The target surface mixes lysines, acidic side chains and greasy patches within a small area. A binder here has to pair its charges correctly, satisfy exposed polar groups and still find enough nonpolar surface to bury. The target is annotated as a bacterial histidine kinase, and the stretch modelled may be only one domain of it. The binder is a nanobody, a single antibody domain that makes contact mainly through three loops, CDR1 to CDR3. Every structure and every outcome below is computed by a structure prediction model; nothing has been measured in an assay.

Target sequence: MKKVLIIEDDSFIQEMFAEKFAKYDAITLNARTSAKGEKIAKEEMPDMIILDLVLPDGDGLELLKRLKSNAETKHIKVIVITNMDSKEKMEEALSLGVEDYFIKTNESFMSVVKMIKTYLGLKDAK
Starting nanobody: DVQLVESGGGLVQPGGSLRLSCAASESTFRYYGMAWYRQGPGEQRELVAVIGPLGSTGYADSVKGRFTISRDNAKNMVYLLMSNLRPEDTAVYYCNRGSGPPWGQGTQVTVSS

Backbone model:
């Protein structure tokens, strides 16, 4: 069963992703800080990370750099979500090799879920 | 803030093909994910296909394998190639960057024998 780690400090966004993915045969893992996200990524080896660049304990780009520079985690695919004010951070994330990058909106959350469903081959939950 | 213009719809027979186009008015287009939505008669708008700035794609189950989303960042264009069209694909199709309303006028696709 595929695992999706959501690194996002906003509880409503965490719940929204959990609800959207509950329709599929996937396990969601949740982290509200950069430190917890890194720990879960190393321990659970998720198939996909949804990463918010704005986190309470640091810059999500720094977490992304650590994940992509670590031989054990660099293969984990990452999709970034962020707000419009992070265009410069988007360009840096692209250089680090993320799968894609989305601006945070209600519609983009649905788009991210749809893209991950397709990418991981998720099926409807029975 | 970004103006998106859909085109390419029309009347087509079942099994036919169409290519929809979405023209963006702003050079920042390349930094946004883009999506096609559709709304059939009496139905809610549904997400059909998405494409990220880096070209990652996603599809609704109902169109997977038949529709292909693509983008040309140099031309500020997103495309939806629709193949093997079915009557249930009849809808107004909208291009959107994921910001929600306001929606454009859309382009009508009608699949009818």

Numbering runs sequentially along each chain, so it is not an antibody numbering scheme. In the starting model, CDR1 places Y31 on target M90, with a hydrogen bond to target E91. CDR2 runs along target E99, D100, S111 and M115. CDR3 reaches target T105 and E107 through backbone hydrogen bonds from G98 and G100. At the edge, framework D61 forms a salt bridge with target K117, though target D124 lies uncomfortably close.

V50→L is a change in CDR2. The sequence containing V50→L is predicted to bind the target more loosely, so the starting design stays the baseline. V50 packs on target S111 and M115; for L50 the model settles on no reliable placement. Leucine's extra bulk may be hard to fit here.

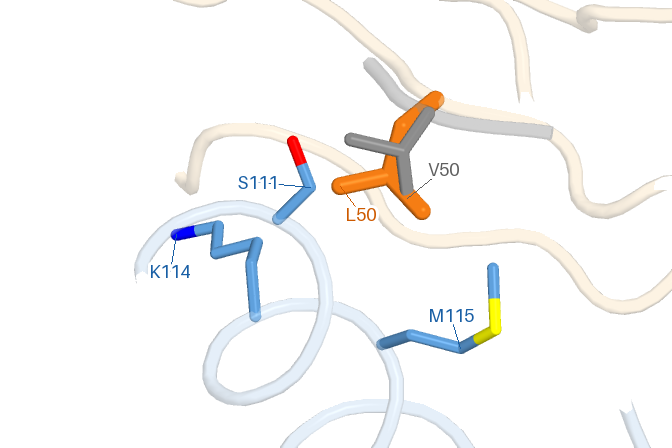
V50→L in close-up, old side chain gray, new one orange, and target residues S111, K114 and M115 blue. Throughout, dashed lines are the polar contacts of just the one model drawn; the discussion ignores those that don't recur across predictions.

Y59→W sits near the end of CDR2. With Y59→W, the overall complex seems just as tightly bound in the model, and the baseline is kept. The backbone of residue 59 hydrogen-bonds to target T118 before and after. The tryptophan ring also packs on T118, and G55 gains a backbone hydrogen bond to target D100. The main link at 59 comes from the backbone, which may be why swapping one aromatic ring for another matters little.

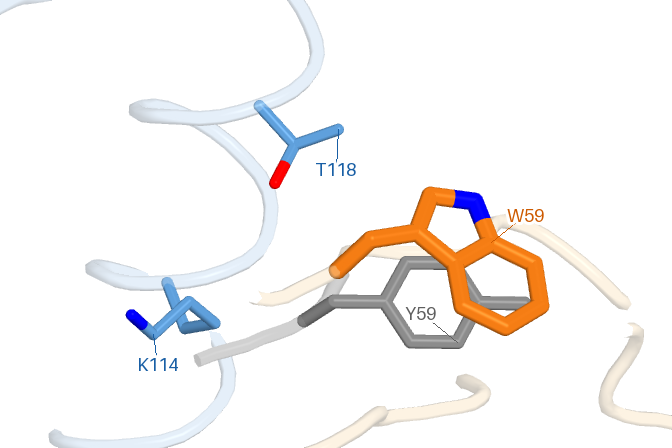
Y59→W in close-up, with target residues K114 and T118.

S56→Y is in the middle of CDR2. After S56→Y, the binder is predicted to bind more loosely, and the baseline does not move. The S56 side chain hydrogen-bonds to target D100 and to the backbone of target E99, its own backbone also bonds to D100, and it packs on D100 and M115. Y56 has no dependable modelled position. A large ring is probably too big for the space serine fills.

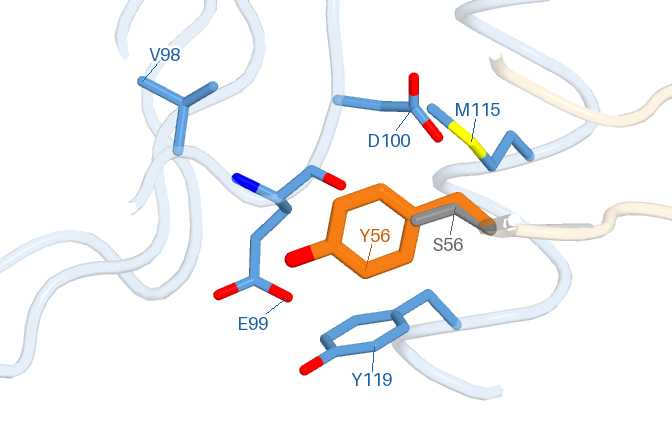
S56→Y, with the variant laid onto the earlier design's pose, near target residues E99, D100 and M115.

A35→S + V50→T pairs a change in CDR1 with one in CDR2. Predicted binding of this binder to the target, given A35→S + V50→T, rises, and the double variant becomes the baseline. A35 makes no steady contact, while S35 hydrogen-bonds to target S111. T50 hydrogen-bonds to the same serine and packs on it and on target K114. G55 also gains a backbone hydrogen bond to target D100. Two hydroxyls facing a polar serine look like a good match, but the gain cannot be divided between them.

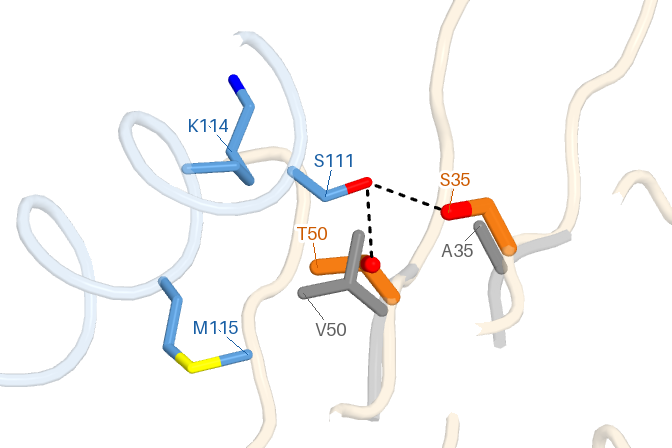
V50→T and A35→S in close-up, with target residues S111, K114 and M115.

S99→V is in CDR3. Computed S99→V vs. the baseline: strongly negative for binding, and the change is dropped. S99 only grazes target E107, and V99 cannot be placed with confidence. A nonpolar side chain is a poor partner for a glutamate, but so slight a contact does not explain so large a loss.

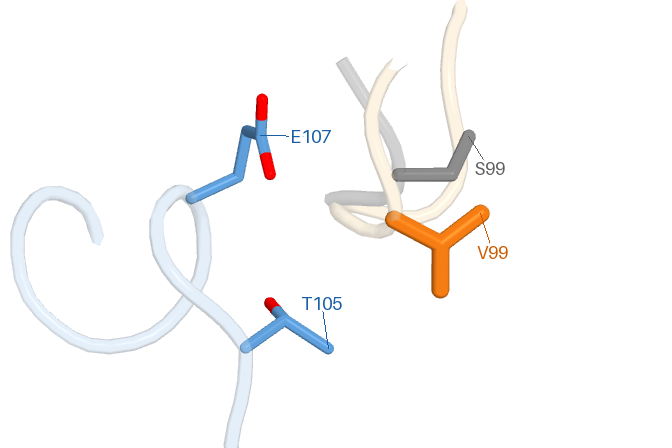
S99→V in close-up, with target residues T105 and E107.

R30→E is in CDR1. The sequence containing R30→E is predicted to bind the target much more loosely, and R30 stays in the baseline. R30 forms a salt bridge with target E91. E30 has no trustworthy pose, but the likely problem is simple: the change puts a negative charge where a positive one had met a glutamate.

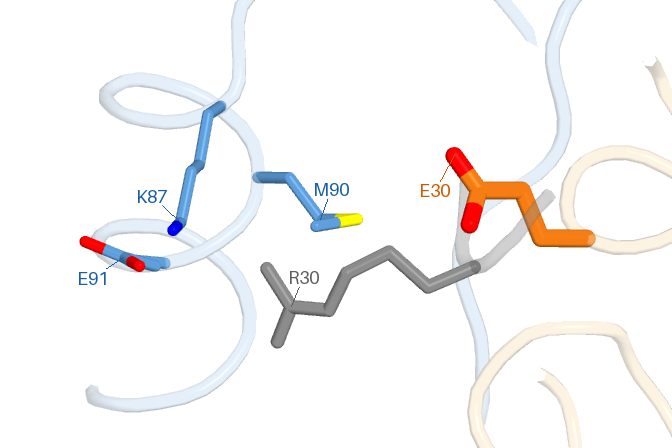
R30→E in close-up, with target residues K87, M90 and E91.

T50→V puts valine back at 50 while S35 remains. With T50→V, the overall complex seems about as tightly bound in the model, so the baseline keeps T50. V50 still packs on target S111 and K114 but loses the hydrogen bond to S111, and Y32 loses one to target D85. The two side chains are similar in size, which may matter more here than the hydroxyl.

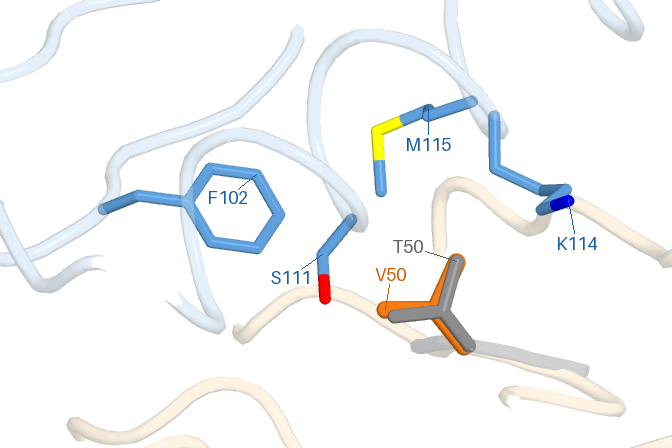
T50→V in close-up, with target residues S111, K114 and M115.

G98→N is in CDR3. After G98→N, the binder is predicted to bind more tightly, and N98 joins the baseline. The backbone hydrogen bond from residue 98 to target T105 survives. Glycine has no side chain to offer, whereas asparagine packs on target E107 and S108 and hydrogen-bonds to S111. A short, neutral, polar group seems well suited to these polar neighbors.

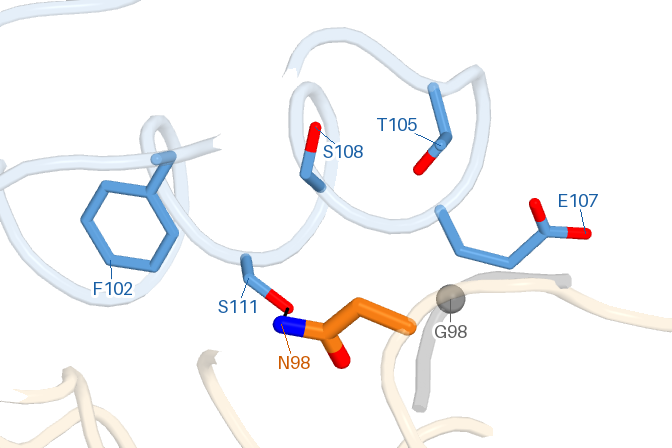
G98→N in close-up, with target residues T105, E107, S108 and S111.

T50→V + N98→R joins a CDR2 change to a CDR3 change. Predicted binding of this binder to the target, given T50→V + N98→R, drops sharply, and the baseline stands. Neither new side chain has a reliable pose, so the N98 contacts with E107, S108 and S111 can no longer be counted on. T50→V alone was level in an earlier background, which points toward the longer, charged arginine without proving it responsible.

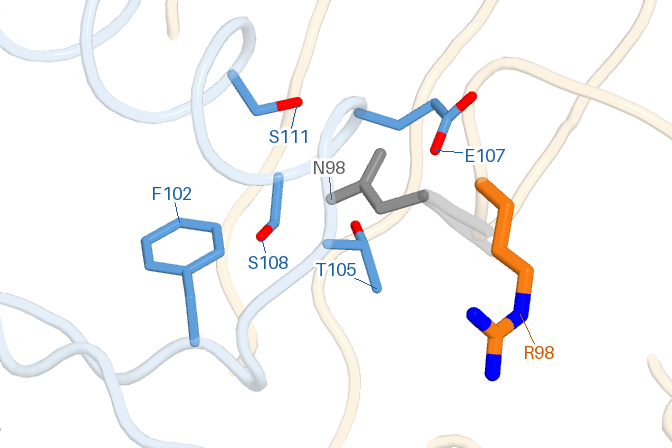
N98→R, with the variant laid onto the earlier design's pose, near target residues E107, S108 and S111.

S99→G is in CDR3. Computed S99→G vs. the baseline: negative for binding, so S99 remains. Serine and glycine alike come only marginally near target E107, and P53 loses its packing on target Y101. Glycine, like the valine tried earlier, lacks serine's hydroxyl, which may count for something, though the contacts do not show how.

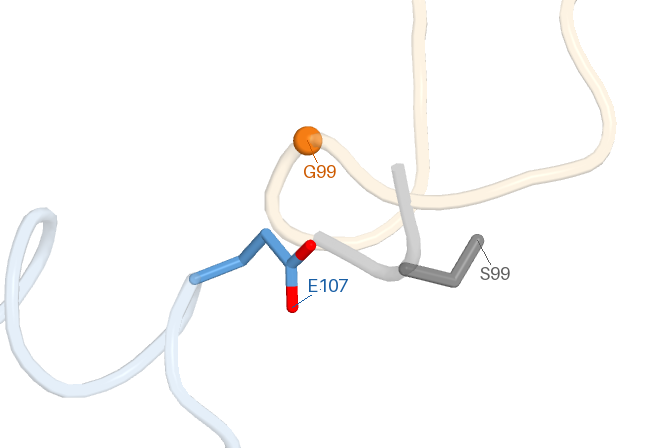
S99→G, with the old binder laid onto the new pose, near target residue E107.

L54→G is in CDR2. The sequence containing L54→G is predicted to bind the target more loosely, and the baseline keeps L54. L54 packs on target L94, V98 and D100, and its backbone hydrogen-bonds to D100. G54 makes no steady contact, and the whole pose differs. Losing the side chain entirely may leave this stretch without an anchor, but the shifted pose rules out a purely local reading.

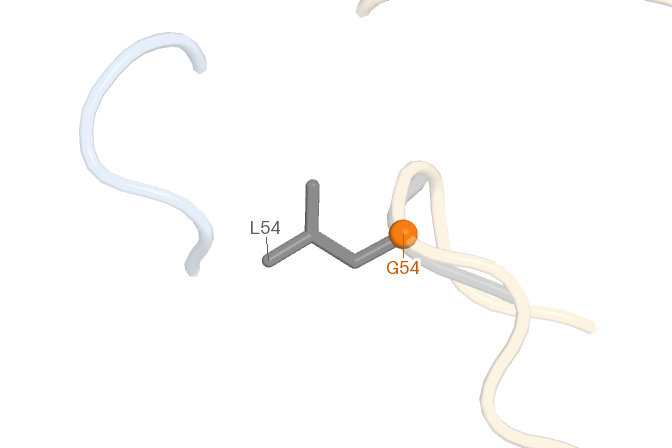
L54→G, with the old binder laid onto the new pose and no target residue close enough to be drawn.

S56→Y returns, now in a background carrying S35, T50 and N98. With S56→Y, the overall complex seems far more loosely bound in the model, and S56 stays in the baseline. The serine's hydrogen bonds to E99 and D100 are as before, and the tyrosine still finds no dependable position. Bulk remains the likeliest objection.

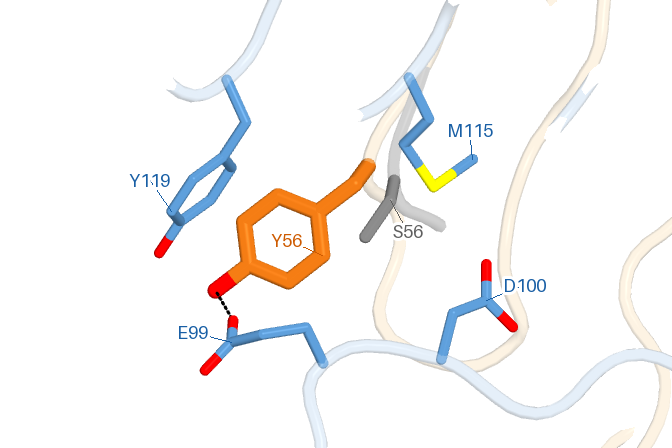
S56→Y in close-up, with target residues E99, D100, M115 and Y119.

T50→Y + P53→Y places two tyrosines in CDR2. After T50→Y + P53→Y, the binder is predicted to bind much more loosely, and neither change is kept. T50 had bonded to and packed on target S111, and P53 had packed on target Y101; neither tyrosine can be placed confidently. Two large rings may crowd the loop, but the design does not show which one does the harm.

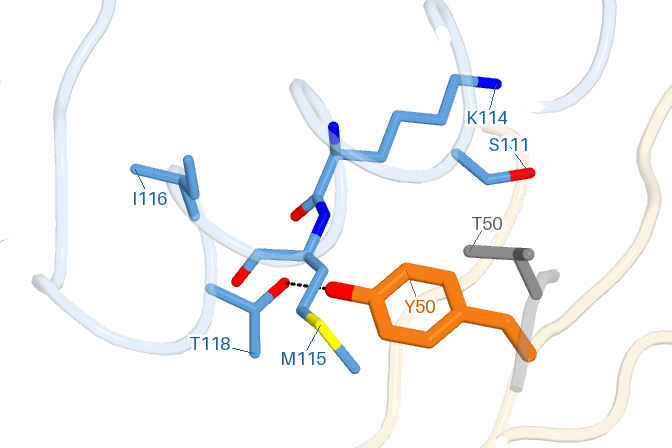
T50→Y in close-up, with target residues S111, K114, M115 and T118.

S56→L is at the same CDR2 position that held tyrosine above. Predicted binding of this binder to the target, given S56→L, rises, and L56 enters the baseline. Leucine gives up the serine side chain's hydrogen bonds to E99 and D100 but keeps the backbone bond to D100. It packs on target I79, D100, M115 and Y119, and T50 now touches M115 too. Nonpolar contact with I79, M115 and Y119 probably outweighs the lost polar bonds.

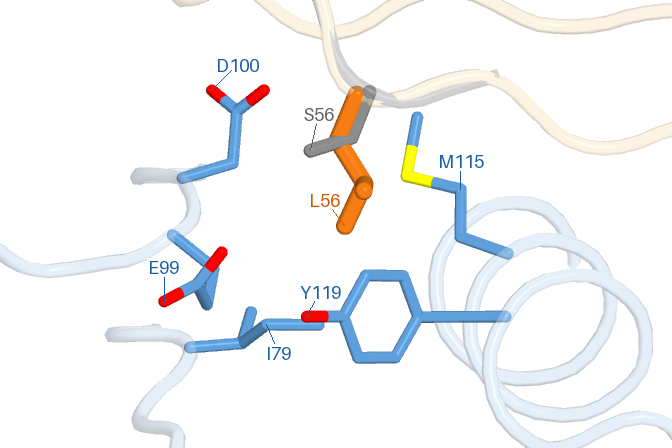
S56→L in close-up, with target residues I79, D100, M115 and Y119.

L56→H is at that position as well. Computed L56→H vs. the baseline: strongly negative for binding, and L56 stays. The leucine's packing on I79, M115 and Y119 has no confident counterpart in the histidine model. A polar ring is likely a poor substitute for a compact nonpolar side chain among these neighbors.

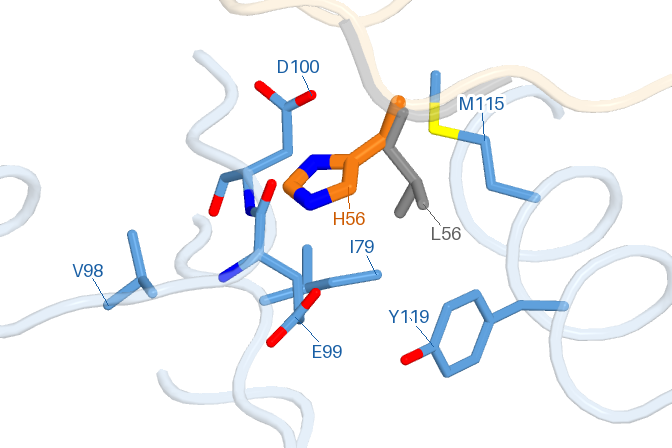
L56→H, with the variant laid onto the earlier design's pose, near target residues I79, D100, M115 and Y119.

L54→A is in CDR2. The sequence containing L54→A is predicted to bind the target more tightly, and A54 becomes part of the baseline. L54 packs on target L94, E99 and D100; A54 keeps only the packing on D100, along with the backbone hydrogen bond to it. Fewer contacts do not explain a gain. At most, a small side chain seems to be enough here.

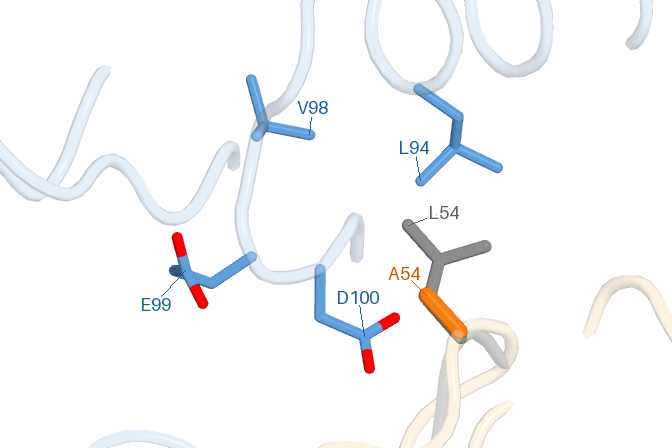
L54→A in close-up, with target residues L94, E99 and D100.

G55→M + Y59→W changes two CDR2 positions. With G55→M + Y59→W, the overall complex seems more loosely bound in the model, and the baseline is unchanged. G55's backbone hydrogen bond to target D100 disappears, and M55 scarcely meets that residue. W59 keeps its backbone bond to T118 and packs there; Y37 gains contact with target E107, while P53 loses F102. Since Y59→W was level alone, methionine's bulk is the likelier cause, though not an isolated one.

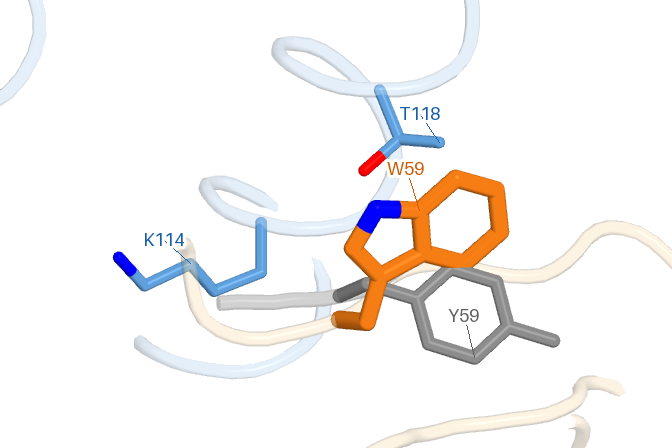
Y59→W in close-up, with target residues K114 and T118.

S35→D + P53→S combines CDR1 and CDR2 changes. After S35→D + P53→S, the binder is predicted to bind more loosely, and the baseline holds. D35 keeps the hydrogen bond to target S111. S53 gives up packing on target F102 for a backbone bond to D100 and a side-chain bond to the backbone of Y101, and N98 adds a backbone bond with S108. The added hydrogen bonds do not pay off overall; lost nonpolar contact with F102 may be part of the reason, but the two changes are not separated.

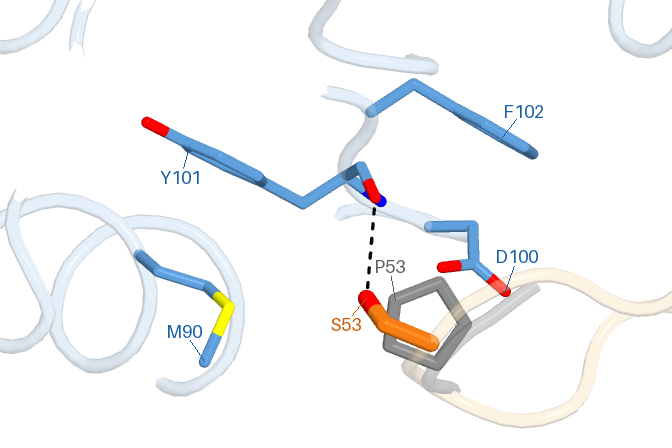
P53→S in close-up, with target residues D100, Y101 and F102.

The best design is therefore the baseline reached with L54→A. It carries A35→S, V50→T, L54→A, S56→L and G98→N, and is predicted to bind far better than the start, with moderate confidence in its interface.

Final nanobody: DVQLVESGGGLVQPGGSLRLSCAASESTFRYYGMSWYRQGPGEQRELVATIGPAGLTGYADSVKGRFTISRDNAKNMVYLLMSNLRPEDTAVYYCNRNSGPPWGQGTQVTVSS

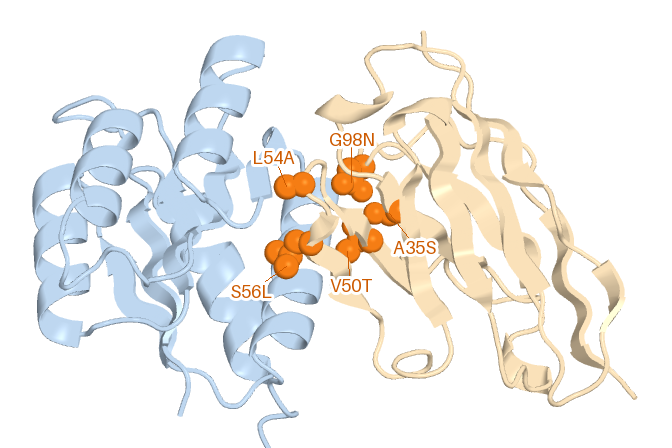
The whole final complex, target pale blue and binder pale orange, with the side chains that differ from the start as orange spheres.

The predictions favor a binder that treats this site as several small environments. Position 56 carries the nonpolar core: a compact, greasy side chain suits target I79, M115 and Y119, while tyrosine and histidine do not. Around it, residues 54 and 55 run along D100 through backbone hydrogen bonds. Alanine does well at 54 where glycine does not, and glycine at 55 is best left alone, though methionine there was tried only alongside another change.

Facing target S111, small side chains are favored at 35 and 50. Serine at 35 came in with threonine at 50, so its own share is unknown; valine matches threonine at 50, while leucine falls behind. At 98, short, neutral asparagine beats glycine, and arginine is suspect. Serine at 99 is worth keeping even though its contacts do not say why. Proline at 53 also looks worth keeping, but both replacements came in pairs.

Charge matters at the edges. Position 30 wants a positive side chain for target E91, and D61 pairs with K117 in the model, though it was never varied. At 59, tyrosine and tryptophan look interchangeable. What to avoid is reversed charge at 30, large rings at 56, and the assumption that more contacts or more hydrogen bonds must mean tighter predicted binding.